# Nanobody mutations against an M67 family peptidase

The target is an M67 family peptidase from the TACK group, or possibly one domain of it.

Target sequence: MRSRLRISSRILREIVHDSLAEDREVCGFLLGVVDNDDFKVVELYKVENVSAVSQARFEMDPRRVYEAHKYAERLGLEVIGIYHSHPGPPTPSIVDLEGMKHWPLVWLILSSIDGSIAAYVMKDGSIRELEVLLE

Starting nanobody, numbered sequentially like the target: QVQLQESGGGLVQAGGSLRLSCAASRSISRFNSMNWYRQPPGMQRELVATILSIGLPWYADSVKGRFTISRDRARNTVYLQMNSLKPEDTGVYYCNARETNRRTPTFDDYWGQGTQVTVSS

All structures and outcomes here are a model's predictions, plausible but untested by experiment.

## Arg98Asn

What happens when Arg98, in the binder's CDR3, becomes asparagine? The variant ranks far lower than the starting sequence. Arginine forms a salt bridge with target Asp114 and packs against target Ile113; with asparagine, no reliable binding pose emerges. The shorter, neutral side chain probably lacks both the reach and the charge for this site.

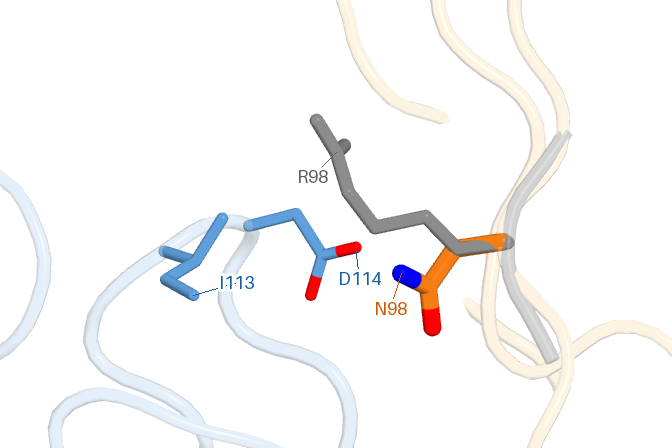
Arg98Asn overlaid on the parent pose near Ile113 and Asp114, with the old side chain gray, the new one orange and target residues blue. These views use one predicted model apiece and draw its polar contacts as dashes; only those that persist from model to model count as bonds in the text.

## Thr100Val

How does valine compare with threonine at CDR3 position 100? It ranks higher, and this variant becomes the parent sequence. Threonine touches target Pro89, while valine also reaches Pro90 and Thr91 in the same loop. The two are similar in shape, but valine has a methyl in place of the hydroxyl, which plausibly suits the nonpolar proline rings. Meanwhile, contact with target Ile117 passes from binder Ile54 to Leu52.

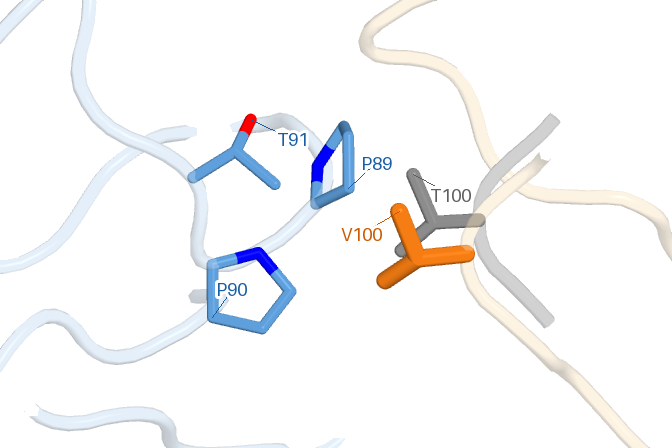
Thr100Val beside target Pro89, Pro90 and Thr91.

## Asn32Ser + Arg98Asn

What if Arg98Asn is paired with a serine in CDR1? The pair ranks far below the parent sequence. Binder Asn32 only grazes target Ser116, whereas Arg98 supplies the salt bridge, and the variant cannot be placed with confidence. Arg98Asn has already done this alone, so we learn little about serine.

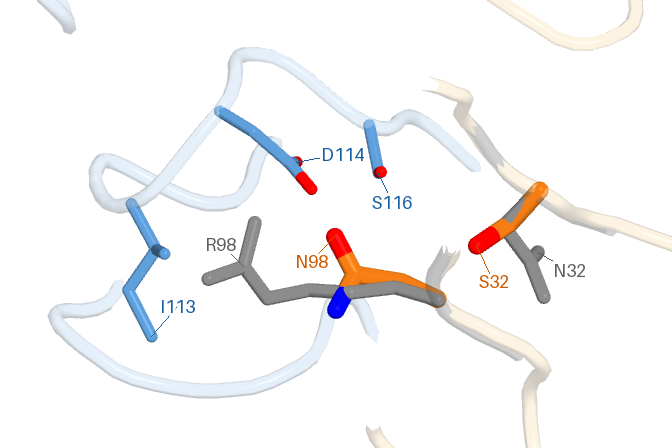
Asn32Ser + Arg98Asn overlaid on the parent pose near target Ile113, Asp114 and Ser116.

## Pro57Thr + Phe107Trp

Where do a threonine in CDR2 and a larger ring in CDR3 take the design? Higher in the ranking, and both mutations join the parent sequence.

Binder Pro57 has no consistent partner, but Thr57 hydrogen-bonds through its backbone to target Arg13. Unlike proline, threonine has a backbone NH and allows more flexibility. Trp107 keeps phenylalanine's contacts with target Gly88, Pro89, Pro90 and Ser111, though not Ile113, and its broad ring may cover that loop well.

Elsewhere, binder Asn35 gains a hydrogen bond to target Asp114, Leu56 meets target Val16, and Pro105 meets target Thr91, while Leu52 loses target Ile117. Neither mutation can take sole credit.

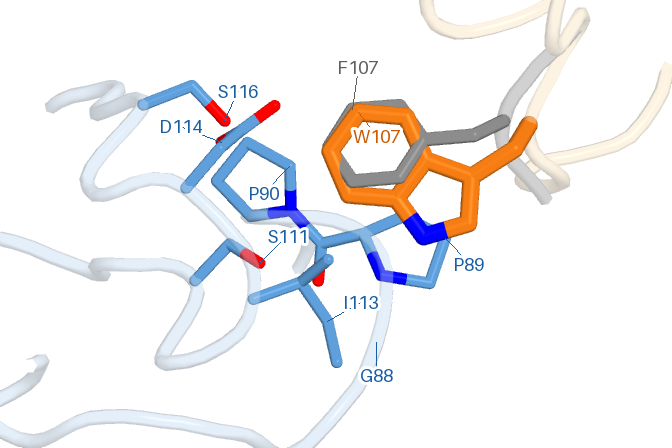
Phe107Trp among target Gly88, Pro89, Pro90, Ser111 and Ile113.

## Leu52Ala

What does trimming CDR2's Leu52 to alanine do? The ranking falls far below the parent's. Leucine rests on target Gly115, and without it the model finds no convincing complex. Because glycine has no side chain, the binder may need to supply the bulk that fills this spot.

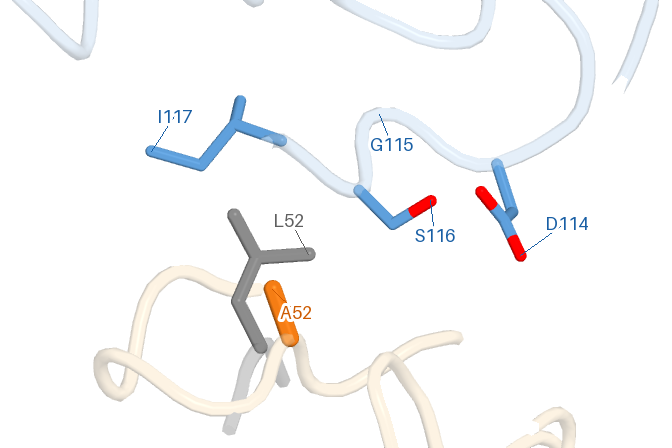
Leu52Ala near target Asp114, Gly115, Ser116 and Ile117.

## Ser33Val + Pro105Tyr

How do valine in CDR1 and tyrosine in CDR3 fare together? They rank lower than the parent sequence. Binder Ser33 hydrogen-bonds to target Asp114; valine merely packs against Asp114 and Ser116. Tyr105 keeps proline's contact with target Thr91, adds a backbone hydrogen bond to it and reaches Pro92, while binder Trp107 regains target Ile113.

More contacts, then, need not mean a better design. Replacing a hydroxyl with a nonpolar group beside a carboxylate may outweigh the gains, though the mutations are not separated.

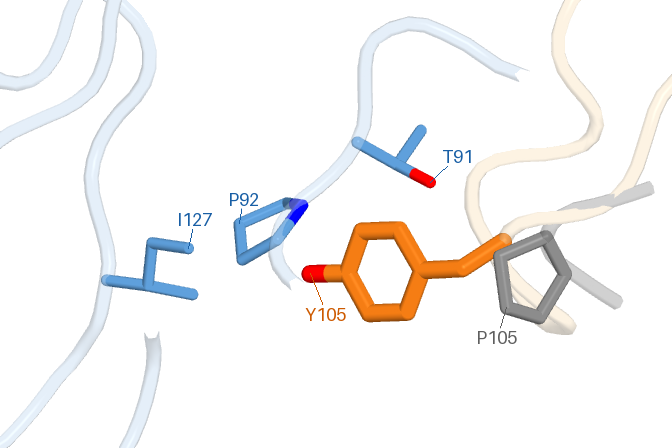
Pro105Tyr beside target Thr91, Pro92 and Ile127.

## Ile54Trp + Trp58Val

Suppose CDR2 grows at position 54 and shrinks at 58: what follows? This variant ranks far lower, and its pose is uncertain. In the parent, Ile54 touches target Leu134, and Trp58 lies across Val16, His17 and Leu20 of a target helix. Tryptophan could crowd the first site, or valine could leave the second uncovered.

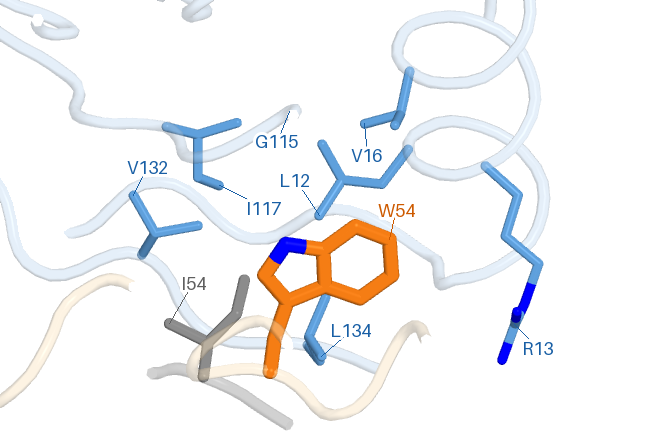
Ile54Trp near target Leu12, Ile117, Val132 and Leu134.

## Arg98Gln + Pro105Ile

What about glutamine and isoleucine in CDR3? Together they rank far lower, with no dependable pose. The mutations replace the arginine paired with target Asp114 and the proline touching target Thr91. Glutamine is longer than asparagine but equally uncharged, so the missing salt bridge is the likelier cause.

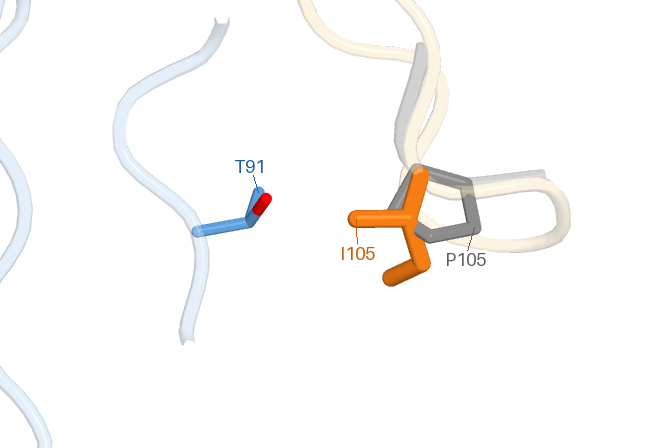
Pro105Ile overlaid on the parent pose beside target Thr91.

## Leu52Tyr + Leu56Val

How does the design respond when two CDR2 leucines become tyrosine and valine? It ranks far below the parent, and no clear binding arrangement appears. Binder Leu52 covers target Gly115, while Leu56 nestles among target Ser9, Leu12, Arg13, Val16 and Leu134. Tyrosine may be too large for its place, valine too short, or both.

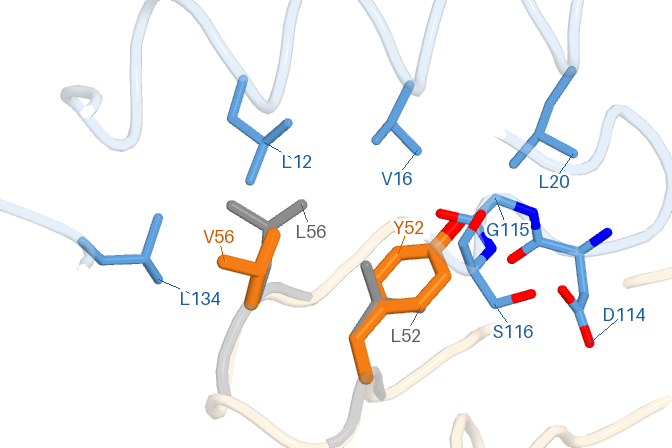
Leu52Tyr + Leu56Val overlaid on the parent pose near target Leu12, Val16, Gly115 and Leu134.

## Arg98Tyr

What does an aromatic side chain do at binder position 98? Tyrosine ranks far lower than arginine and yields no trustworthy pose. It offers bulk and a hydrogen-bond donor, but cannot form a salt bridge with target Asp114. This again suggests that charge matters here.

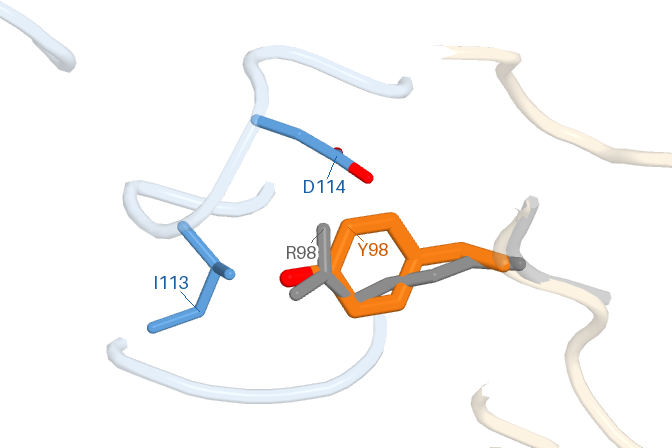
Arg98Tyr overlaid on the parent pose near target Ile113 and Asp114.

## Asn35His

How does histidine compare with asparagine at CDR1 position 35? It ranks far lower. Asn35 both touches and hydrogen-bonds to target Asp114, whereas the histidine variant cannot be docked confidently. Histidine can donate a hydrogen bond too, but its larger ring may not fit among the other binder side chains around that aspartate.

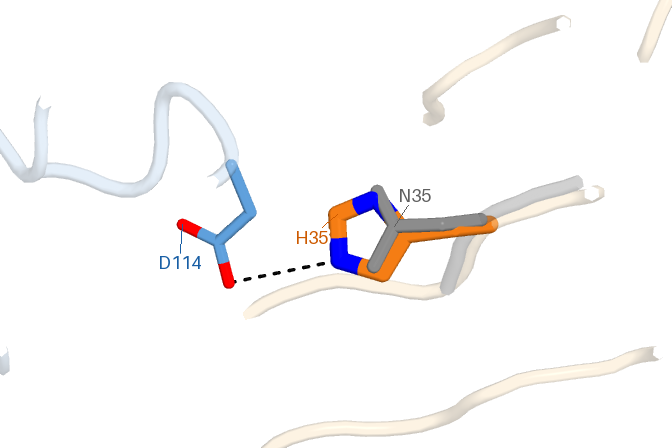
Asn35His beside target Asp114.

## Leu52Glu + Ile54Leu

What comes of placing glutamate and leucine in CDR2? The result ranks far lower and has no well-defined pose. In the parent, Leu52 meets target Gly115 and Ile54 meets target Leu134. Glutamate puts a negative charge at a packing site close to target Asp114, making it more suspect than the conservative leucine, though neither is tested alone.

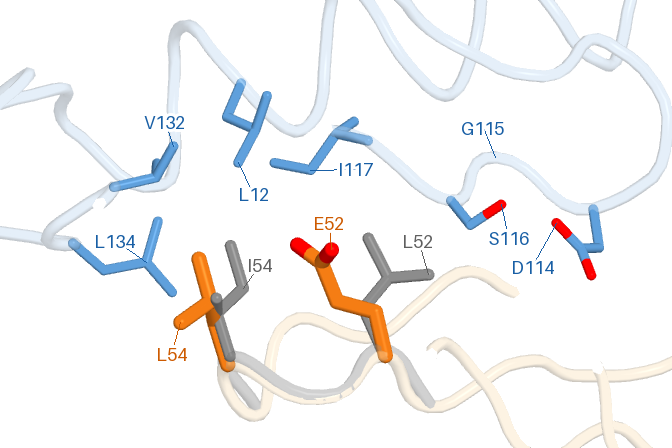
Leu52Glu + Ile54Leu overlaid on the parent pose near target Asp114, Gly115, Ile117 and Leu134.

## Leu56Lys + Trp58Leu

And lysine with leucine, further along CDR2? This pair ranks far beneath the parent, leaving the complex unresolved. Both original residues lie against the target helix, Leu56 around Leu12 and Arg13, and Trp58 around Val16 and Leu20. Lysine would bring positive charge to a largely nonpolar patch beside an arginine, and leucine offers less surface than tryptophan. Either could be responsible.

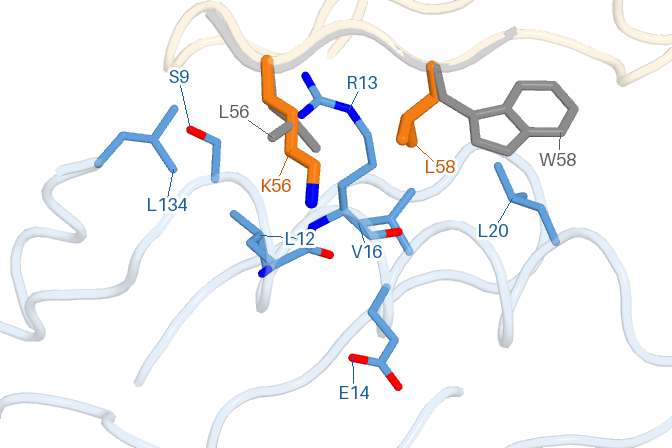
Leu56Lys + Trp58Leu overlaid on the parent pose near target Leu12, Arg13, Val16 and Leu20.

## Thr50Leu + Ile54Val

Where do leucine at 50 and valine at 54, both in CDR2, leave the design? It ranks about level, so the parent sequence stays. Binder Thr50 hydrogen-bonds to the backbone of target Asp114, while leucine only packs against that residue. Position 54 shifts from target Leu134 to Ile117 and Val132.

Binder Trp107 gains target Ile113, but Asn35 loses its hydrogen bond to target Asp114 and Pro105 loses target Thr91. New packing may offset these losses, and evidently not every hydrogen bond to Asp114 is indispensable.

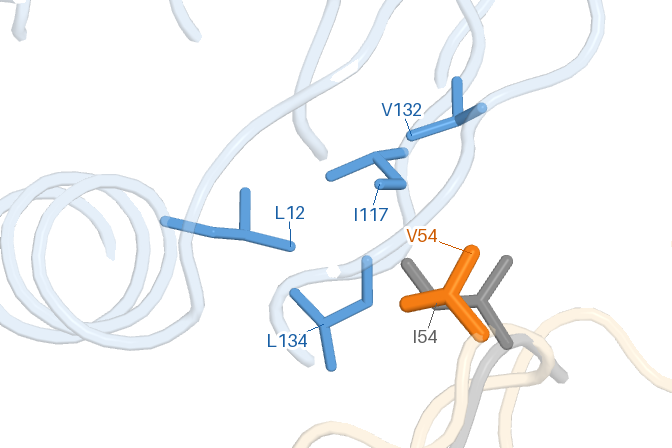
Ile54Val among target Leu12, Ile117, Val132 and Leu134.

## Arg98Ser + Pro105Tyr

What happens when Pro105Tyr is combined with serine at 98? The combination ranks far lower, and the model cannot settle on a pose. Binder Tyr105 has already been accommodated beside target Thr91, which points to the loss of Arg98's salt bridge with target Asp114 as the probable cause.

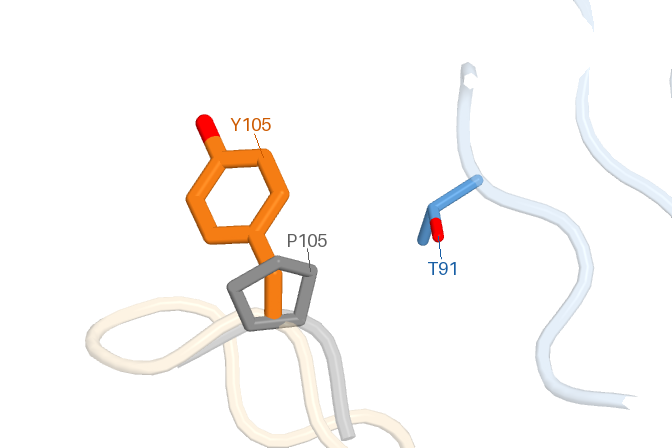
Pro105Tyr overlaid on the parent pose beside target Thr91.

## Leu56Ile + Pro105Leu

How do isoleucine in CDR2 and leucine in CDR3 perform? The variant ranks higher and becomes the parent sequence. Binder Ile56 keeps leucine's contacts with target Ser9, Leu12, Arg13 and Leu134, but loses Val16. Leu105 still touches target Thr91, adds a backbone hydrogen bond to it, and reaches target Ile127. Binder Trp107 also gains target Ile113 and Asp114.

Replacing proline frees a backbone NH, and leucine is a good nonpolar partner for Ile127. Yet Tyr105 also bonds to Thr91 in a lower-ranking variant, so that bond guarantees nothing, and the credit here belongs to the pair.

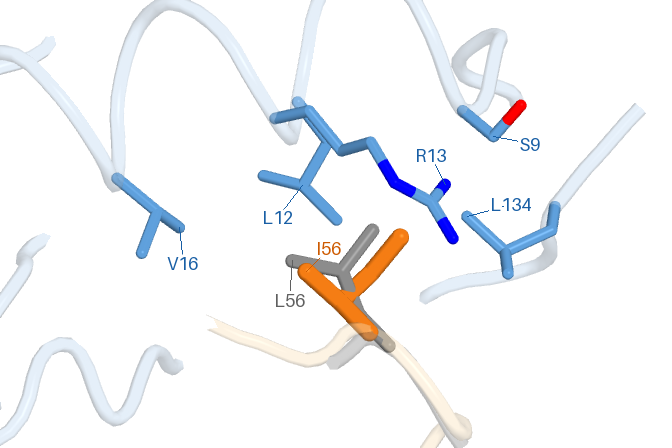
Leu56Ile among target Ser9, Leu12, Arg13, Val16 and Leu134.

## Leu52Pro + Arg98Asp

What is the effect of proline in CDR2 and aspartate in CDR3? They rank far below the new parent, with no credible pose. Binder Leu52 had covered target Gly115 and Ser116, and proline may distort the backbone there. Aspartate would turn Arg98's attraction to target Asp114 into repulsion. Both positions have already proved sensitive on their own.

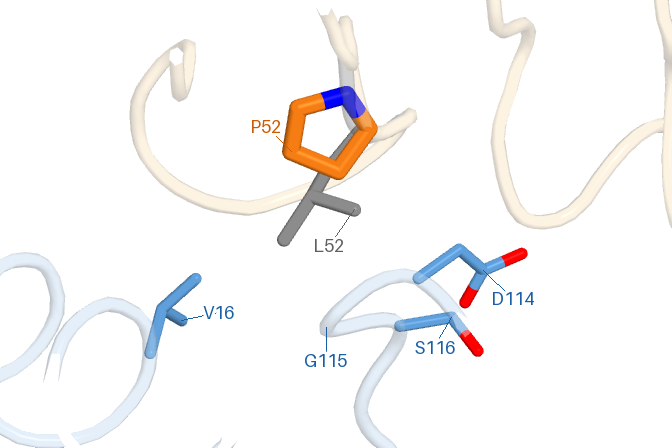
Leu52Pro near target Val16, Asp114, Gly115 and Ser116.

## Ser33Phe + Trp107Phe

What if positions 33 in CDR1 and 107 in CDR3 both carry phenylalanine? The variant ranks far lower and cannot be positioned reliably. Binder Ser33 hydrogen-bonds to target Asp114, and Trp107 spans target Gly88 to Pro90, Ser111, Ile113 and Asp114. Earlier designs accommodate Phe107, so a bulky ring replacing the serine is the likelier problem, although this pair cannot prove it.

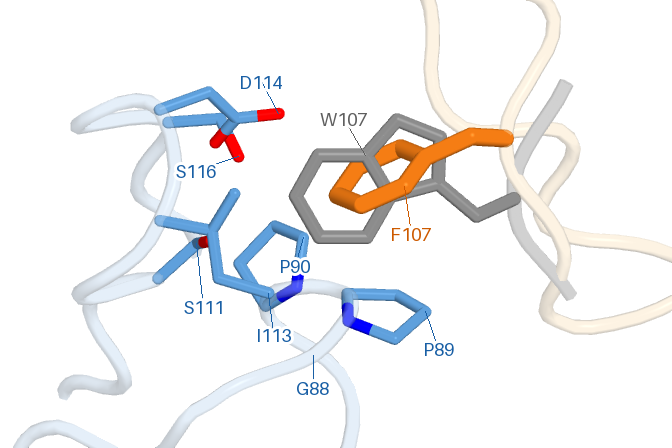
Trp107Phe among target Gly88, Pro89, Pro90, Ser111, Ile113 and Asp114.

## What the predictions favor for this target

The best design carries Leu56Ile + Pro57Thr + Thr100Val + Pro105Leu + Phe107Trp. It ranks far higher than the start, and its interface is predicted with confidence.

Final sequence: QVQLQESGGGLVQAGGSLRLSCAASRSISRFNSMNWYRQPPGMQRELVATILSIGITWYADSVKGRFTISRDRARNTVYLQMNSLKPEDTGVYYCNAREVNRRTLTWDDYWGQGTQVTVSS

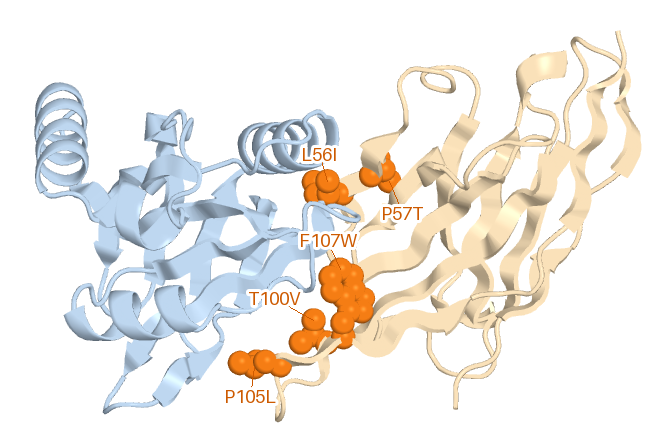
The final complex, with the target pale blue, the binder pale orange and side chains that differ from the start shown as orange spheres.

The predictions favor a polar cluster around target Asp114: a salt bridge from binder Arg98 and hydrogen bonds from the compact Ser33, Asn35 and Thr50. Of these, Thr50 appears replaceable, at least alongside Ile54Val.

In CDR2, they favor nonpolar side chains of the right size. Binder Leu52 covers target Gly115 and Ser116, Ile54 and Ile56 fill the patch around target Leu12 and Leu134, and Trp58 meets target Leu20. Thr57 is retained, although its bond to target Arg13 is not among the final contacts.

In CDR3, they favor nonpolar cover for the target's proline-rich loop, supplied by Val100, Trp107 and Leu105, whose backbone also bonds to target Thr91. Binder Arg102 forms a salt bridge with target Glu129 in the final model, though no variant tests it.

The clearest things to avoid are replacing Arg98, shrinking Leu52 to alanine and enlarging Asn35 to histidine. Paired mutations also suggest avoiding nonpolar residues at binder position 33, charges at 52 or 56, a large ring at 52 or 54, and a smaller side chain at 58.